# Side-chain swaps in a nanobody against pecan 11S globulin

A protein surface that mixes charged groups with aromatic rings poses an awkward problem: a binder must cover the rings while compensating each charge it pulls away from water. Here that surface is a patch of strands and loops on the Cupin type-1 domain of 11S globulin seed storage protein 1 from pecan, Carya illinoinensis. Every structure below is a computed model, and every binding outcome is a prediction drawn from such models, not a measurement.

Target: ENIGDPSRADIYTEEAGRISTVNSHNLPILRWLQLSAERGALYSDALYVPHWNLNAHSVVYALRGRAEVQVVDNFGQTVFDDELREGQLLTIPQNFAVVKRARDEGFEWVSFKTNENAMVSPLAGRTSAIRALPEEVLVNAFQIPREDAR

Starting nanobody: EVQLVESGGGLVQPGGSLRLSCAASGFYVSLVRMYWVRQAPGKGLEWVSEINPDGRTKKYADSVEGRFTISRDNAKNTLYLQMNSLRPEDTAVYYCAKANGGGRLDLNGDFSRGQGTLVTVSS

Numbering runs sequentially along each chain and follows no antibody scheme. All swaps are in the binder, whose binding loops are CDR1, CDR2 and CDR3. Each trial modifies the reference, meaning the best design so far, and is compared with it.

## Trial 1: p.Ser30Asn, p.Asp54Ala, p.Gly103Arg

Q: Can a variant with these swaps, one in each loop, out-bind the starting design?

A: No, it is predicted to fall short. CDR1 gains an amide, CDR2 loses a negative charge and CDR3 gains a positive one. Neither design settles into a reliable position on the target, so contacts cannot explain the result.

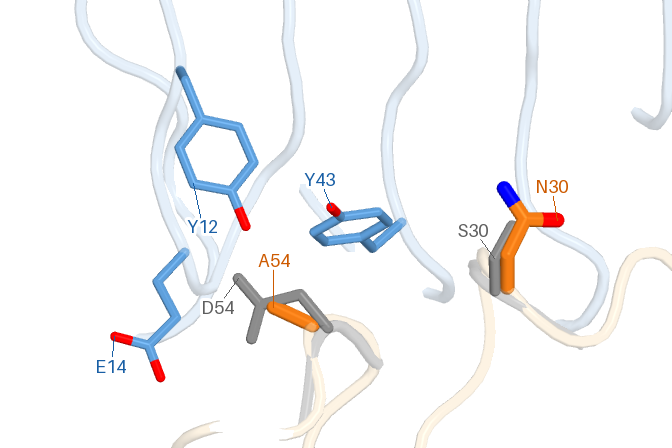
Swaps p.Asp54Ala and p.Ser30Asn with target Tyr12, Glu14 and Tyr43, the old binder laid onto the new pose (old side chains gray, new ones orange, target residues blue). These views use one predicted model apiece and draw its polar contacts as dashes; the text follows the consensus of the predictions, so the two can differ.

## Trial 2: p.Leu31Tyr, p.Thr57Ala, p.Lys59Ala, p.Arg104Asn

Q: Would these swaps hurt the binder's grip?

A: Yes, they are expected to weaken binding. They put an aromatic ring in CDR1, trim two CDR2 side chains and remove two positive charges overall. The placement remains uncertain, and no single swap can be blamed.

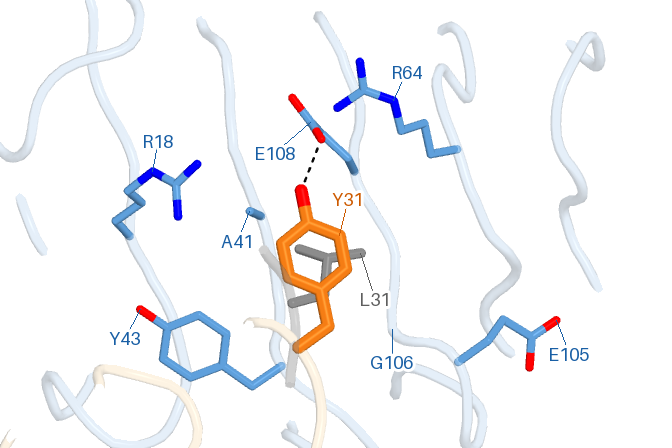
Swap p.Leu31Tyr with target residues including Tyr43, Arg64 and Glu105.

## Trial 3: p.Gly101Lys

Q: Does this variant bind more tightly or more loosely than the reference?

A: Neither; it is predicted to bind about as well. The new CDR3 lysine only grazes target Ser44 and Asp45, which may be too little contact for its charge to matter. The starting design remains the reference.

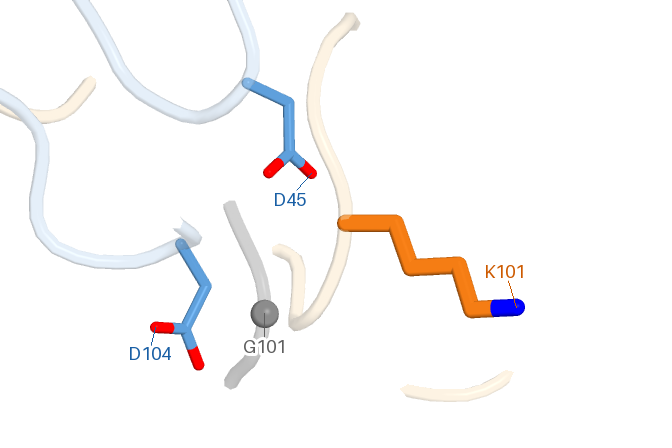
Swap p.Gly101Lys with target Asp45 and Asp104.

## Trial 4: p.Pro53Val, p.Asp54Arg, p.Gly103Tyr

Q: Do these swaps strengthen the binder's hold?

A: No, predicted binding gets weaker. CDR2 loses a rigid proline and has a charge reversed, while CDR3 trades a flexible glycine for a bulky ring. With no trustworthy pose, the cause stays open.

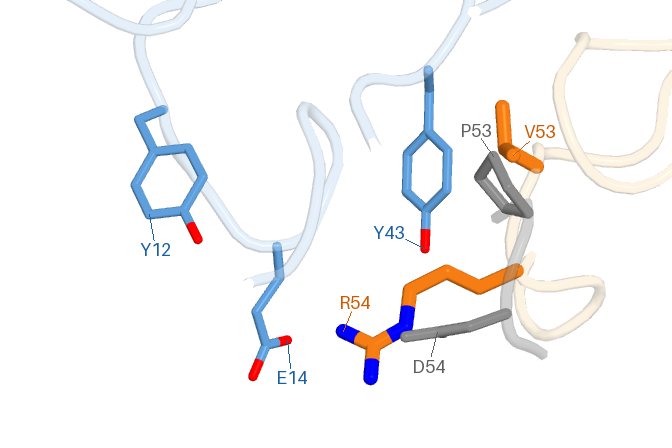
Swaps p.Asp54Arg and p.Pro53Val with target Tyr12, Glu14 and Tyr43.

## Trial 5: p.Leu31Tyr, p.Asp54Glu, p.Gly101Asn, p.Gly102Asn

Q: Can this variant out-bind the reference?

A: No, it falls short in the prediction. The swaps enlarge a CDR1 side chain, lengthen a CDR2 acid and replace two CDR3 glycines with amides. Losing glycines may restrict the loop's shape, but there are no dependable contacts to test that idea.

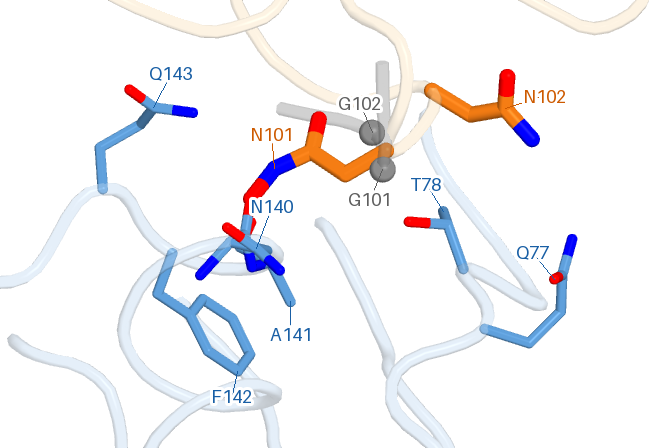
Swaps p.Gly101Asn and p.Gly102Asn with target Gln77, Asn140 and Phe142, the old binder laid onto the new pose.

## Trial 6: p.Asp54Ala, p.Arg56Asp, p.Gly101Lys, p.Arg104Tyr

Q: Would this combination hurt the binder's grip?

A: Yes, modelled binding weakens. CDR2 loses an arginine and has its acid moved along the loop, while CDR3 has a positive charge relocated and gains a ring. The complex is again too uncertain to interpret, and the starting design stays.

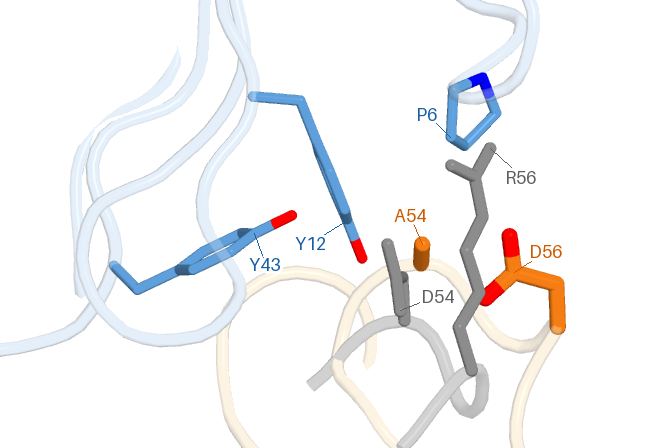
Swaps p.Asp54Ala and p.Arg56Asp with target Pro6, Tyr12 and Tyr43.

## Trial 7: p.Ala99Pro

Q: Could you say whether this variant binds more tightly or more loosely than the reference?

A: More tightly, by prediction, and it becomes the new reference. The binder now takes up a credible position, although its Pro99, early in CDR3, only brushes target Asp104. So faint a contact hardly explains the gain. Proline restricts the backbone and may hold the loop in a shape that suits the site.

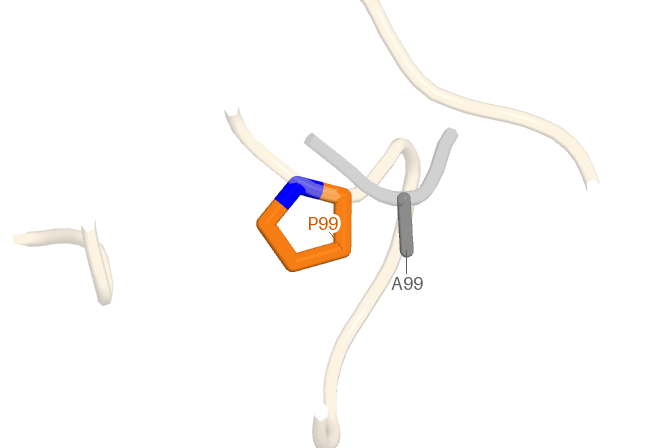
Swap p.Ala99Pro, with no target residue near enough to be drawn.

## Trial 8: p.Arg56Asp

Q: Does this charge reversal in CDR2 strengthen the binder's hold?

A: No, computed binding gets weaker, and the swap is dropped. Binder Arg56 lightly touches target Ser7, and the aspartate makes similarly faint contact with target Tyr12. Elsewhere, binder Phe27 comes to rest against target Glu105, binder Leu31 meets target Tyr43, and binder Asp54 forms a salt bridge with target Arg18. These gains leave the loss unexplained: extra contacts need not mean a better design.

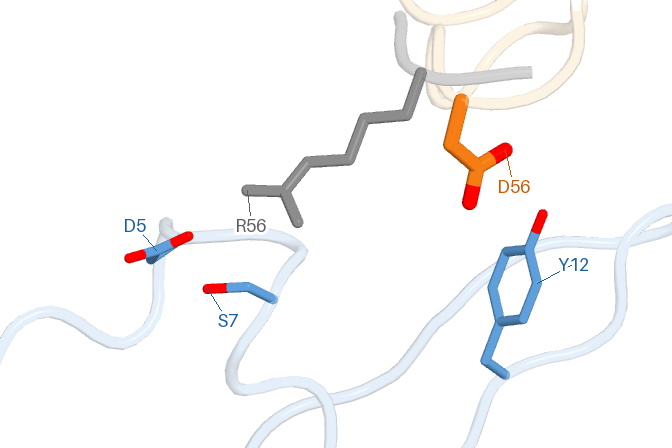
Swap p.Arg56Asp with target Asp5, Ser7 and Tyr12.

## Trial 9: p.Thr57Tyr, p.Lys98Asn, p.Pro99Asn

Q: Can this variant out-bind the reference?

A: No, it is predicted to fall far short. In the reference, binder Lys98 forms a salt bridge with target Asp104, and binder Thr57 skims target Glu14. The variant has no reliable placement at all. Losing both the CDR3 charge pair and the neighboring proline is a plausible cause, though the bulkier CDR2 side chain could contribute.

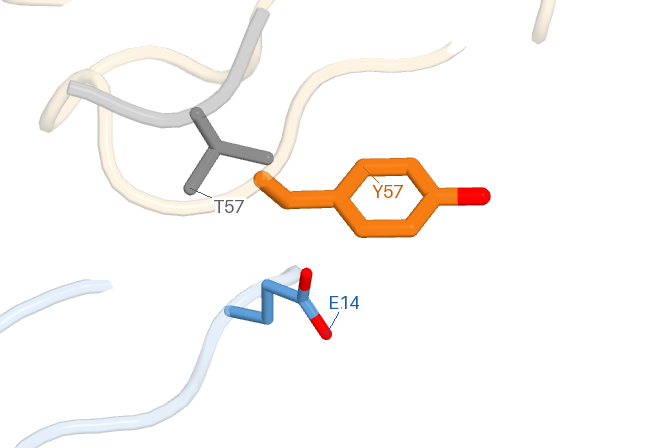
Swap p.Thr57Tyr with target Glu14.

## Trial 10: p.Val32Ile, p.Gly101Lys, p.Gly103Arg, p.Arg104Tyr

Q: Would these swaps hurt the binder's grip?

A: No, they are predicted to improve it slightly, and all four enter the reference. In CDR1, Ile32 lies against target Glu105, as the valine does. In CDR3, Gly103 has no lasting contact, whereas Arg103 leans on target Ser44 and pairs with target Glu147.

There are costs. Binder Arg104 has salt bridges to target Glu14 and Glu15, but the tyrosine finds no steady partner. Binder Gly101 hydrogen-bonds through its backbone to target Ser44 and Asp104, while Lys101 merely grazes the latter. Binder Lys98 also loses its salt bridge. Gains and losses may nearly cancel, and no swap can be credited alone.

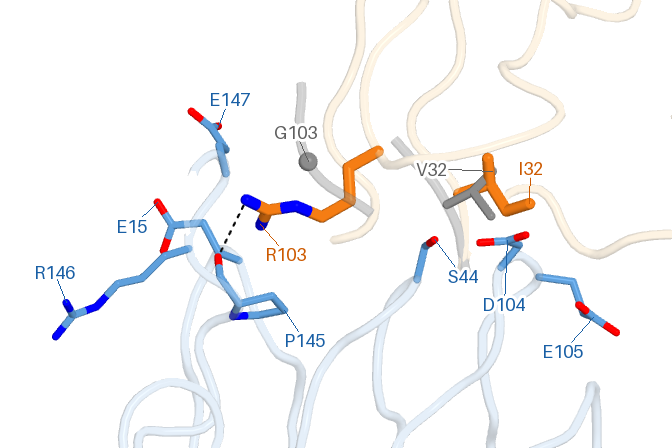
Swaps p.Gly103Arg and p.Val32Ile with target residues including Ser44, Glu105 and Glu147.

## Trial 11: p.Ser30Asp, p.Asp54Ala, p.Arg56Asp

Q: Does this variant bind more tightly or more loosely than the reference?

A: Far more tightly, the prediction says, and all three swaps are kept. In CDR1, Ser30 only brushes target Tyr43, whereas Asp30 forms a salt bridge with target Arg64. In CDR2, Ala54 still sits against target Tyr12 but lacks the old aspartate's hydrogen bond to it. Binder Asp56 now supplies such a bond and keeps the arginine's contact with that ring. It gives up a hydrogen bond to the backbone of target Pro6 and lies near the like charge of target Glu14. Elsewhere, binder Tyr28 settles against target Glu105, and the backbone of binder Gly102 bonds to target Asp104.

The new charge pair and the rearranged hold on target Tyr12 may both help, but their shares cannot be separated. Context seems to matter, since p.Arg56Asp loses alone in trial 8 and p.Asp54Ala belongs to losing sets in trials 1 and 6.

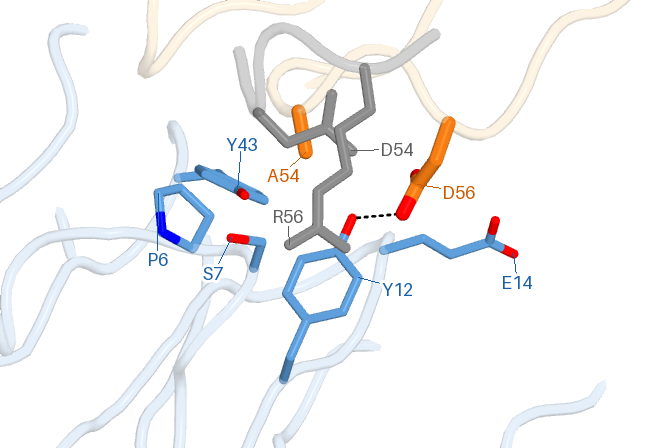
Swaps p.Asp54Ala and p.Arg56Asp with target residues including Pro6, Tyr12 and Glu14.

## Trial 12: p.Asp30Gln, p.Lys101Asn, p.Gly102Phe

Q: Do these swaps strengthen the binder's hold?

A: No, predicted binding gets far weaker, and the pose becomes uncertain. Neutral glutamine cannot reproduce the salt bridge from binder Asp30 to target Arg64. Binder Gly102 bonds through its backbone to target Ser44 and Asp104, a close approach that phenylalanine may obstruct. Binder Lys101 has little contact to lose, though any of the swaps could contribute.

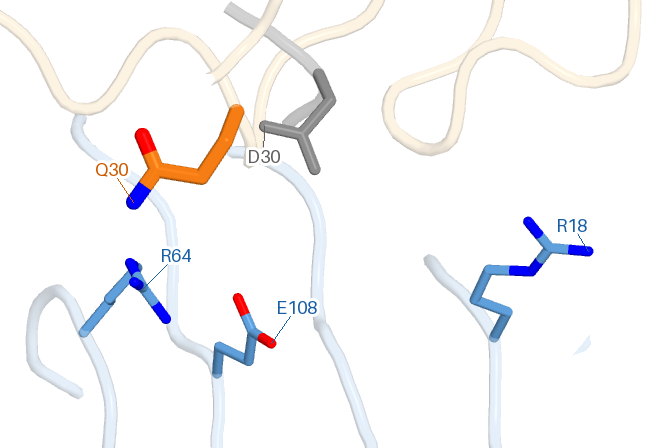
Swap p.Asp30Gln with target Arg18, Arg64 and Glu108.

## Trial 13: p.Pro53Trp

Q: Can this CDR2 variant out-bind the reference?

A: No, its computed binding falls far short. Binder Pro53 nestles against target Tyr43. With tryptophan the binder adopts a different pose, in which the new residue contacts target Phe80, Asp82, Leu84 and Gln88, with backbone-mediated hydrogen bonds to target Asp82 and Glu83. The large indole probably does not fit where the compact proline sits, and the new contacts apparently fail to compensate.

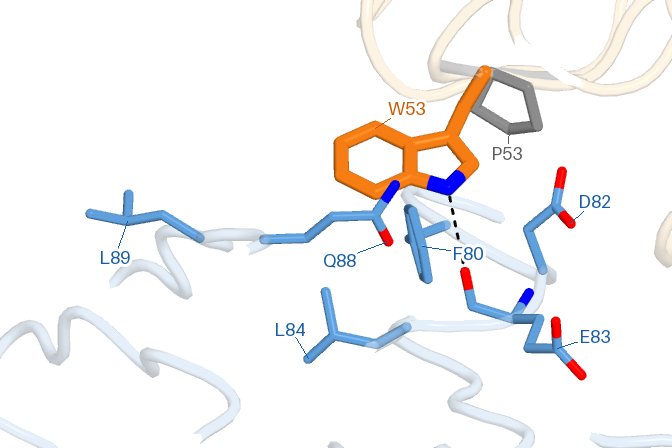
Swap p.Pro53Trp with target Phe80, Asp82, Leu84 and Gln88, the old binder laid onto the new pose.

## Trial 14: p.Asp56Arg, p.Thr57Asn, p.Arg103Gly

Q: Would these swaps hurt the binder's grip?

A: Yes, they are expected to weaken binding. Binder Arg56 turns the like-charge encounter with target Glu14 into a salt bridge, which looks attractive. However, binder Thr57 rests on and hydrogen-bonds to that glutamate, while Asn57 only skims target Glu15. In this reference, binder Arg103 pairs with target Glu15 and bonds to the backbone of target Asp45; glycine just grazes target Ser44 and Asp45. Binder Ala54 also leaves target Tyr12. Together these losses seem to outweigh the new charge pair.

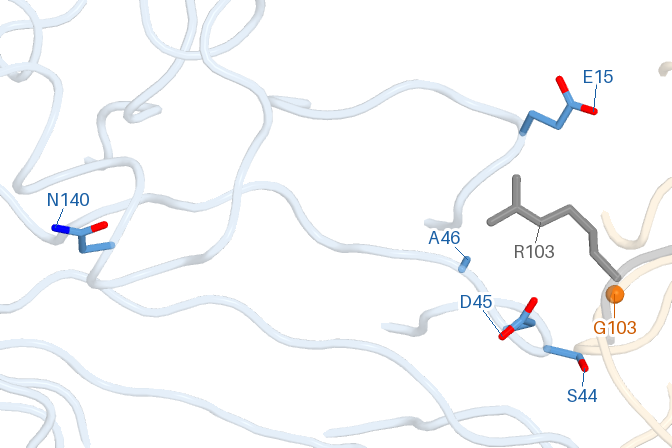
Swap p.Arg103Gly with target residues including Glu15, Ser44 and Asp45.

## Trial 15: p.Asn52Arg

Q: Could you tell whether this CDR2 variant binds more tightly or more loosely than the reference?

A: Far more loosely, according to the model. Binder Asn52 hydrogen-bonds to target Tyr12, whereas arginine forms salt bridges with target Glu14 and Glu15 and lies along the latter. Binder Asp56 shifts its packing from target Tyr12 to Glu14, binder Thr57 no longer rests on that glutamate, and binder Arg103 comes against target Asp45. The long side chain probably disturbs a close CDR2 fit that is worth more than the added charge pairs.

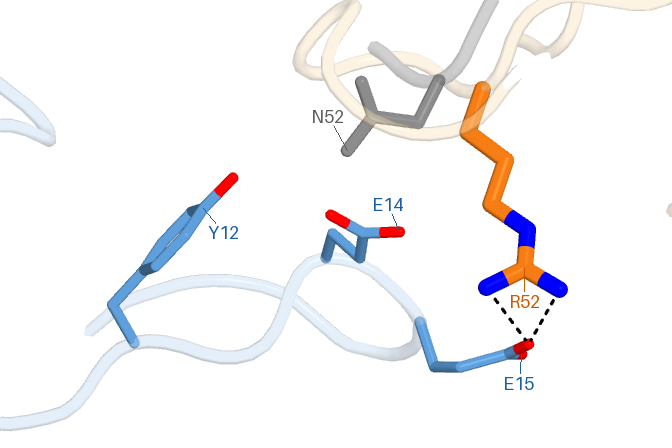
Swap p.Asn52Arg with target Tyr12, Glu14 and Glu15.

## The resulting design

The best design is the trial 11 variant, carrying p.Ser30Asp, p.Val32Ile, p.Asp54Ala, p.Arg56Asp, p.Ala99Pro, p.Gly101Lys, p.Gly103Arg and p.Arg104Tyr. It is predicted to bind far better than the start, with moderate confidence in its interface.

Final sequence: EVQLVESGGGLVQPGGSLRLSCAASGFYVDLIRMYWVRQAPGKGLEWVSEINPAGDTKKYADSVEGRFTISRDNAKNTLYLQMNSLRPEDTAVYYCAKPNKGRYLDLNGDFSRGQGTLVTVSS

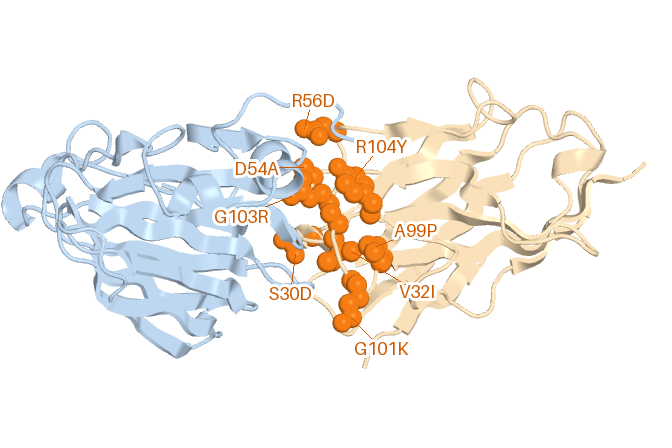
The whole final complex, with the target pale blue, the binder pale orange and side chains that differ from the start as orange spheres.

## What this target wants from a binder

In CDR1, the predictions favor an acid at position 30 facing target Arg64, flanked by aromatic and aliphatic side chains. Binder Tyr28, Leu31 and Ile32 together cover target Tyr43, Arg64 and Glu105, while binder Arg33 pairs with target Glu15.

In CDR2, they favor compact residues: binder Asn52, Ala54 and Asp56 around target Tyr12, binder Pro53 against target Tyr43, and binder Thr57 bonded to target Glu14. The aspartate is favored only in combination with other swaps.

In CDR3, they favor proline at 99, probably for loop shape, glycine at 102 with its backbone bonded to target Ser44 and Asp104, and arginine at 103 reaching target Glu15. Only the proline's benefit is isolated by a single swap.

The predictions argue against large side chains at binder positions 52 and 53, and against adding salt bridges to target Glu14 and Glu15 at the expense of the fit around target Tyr12.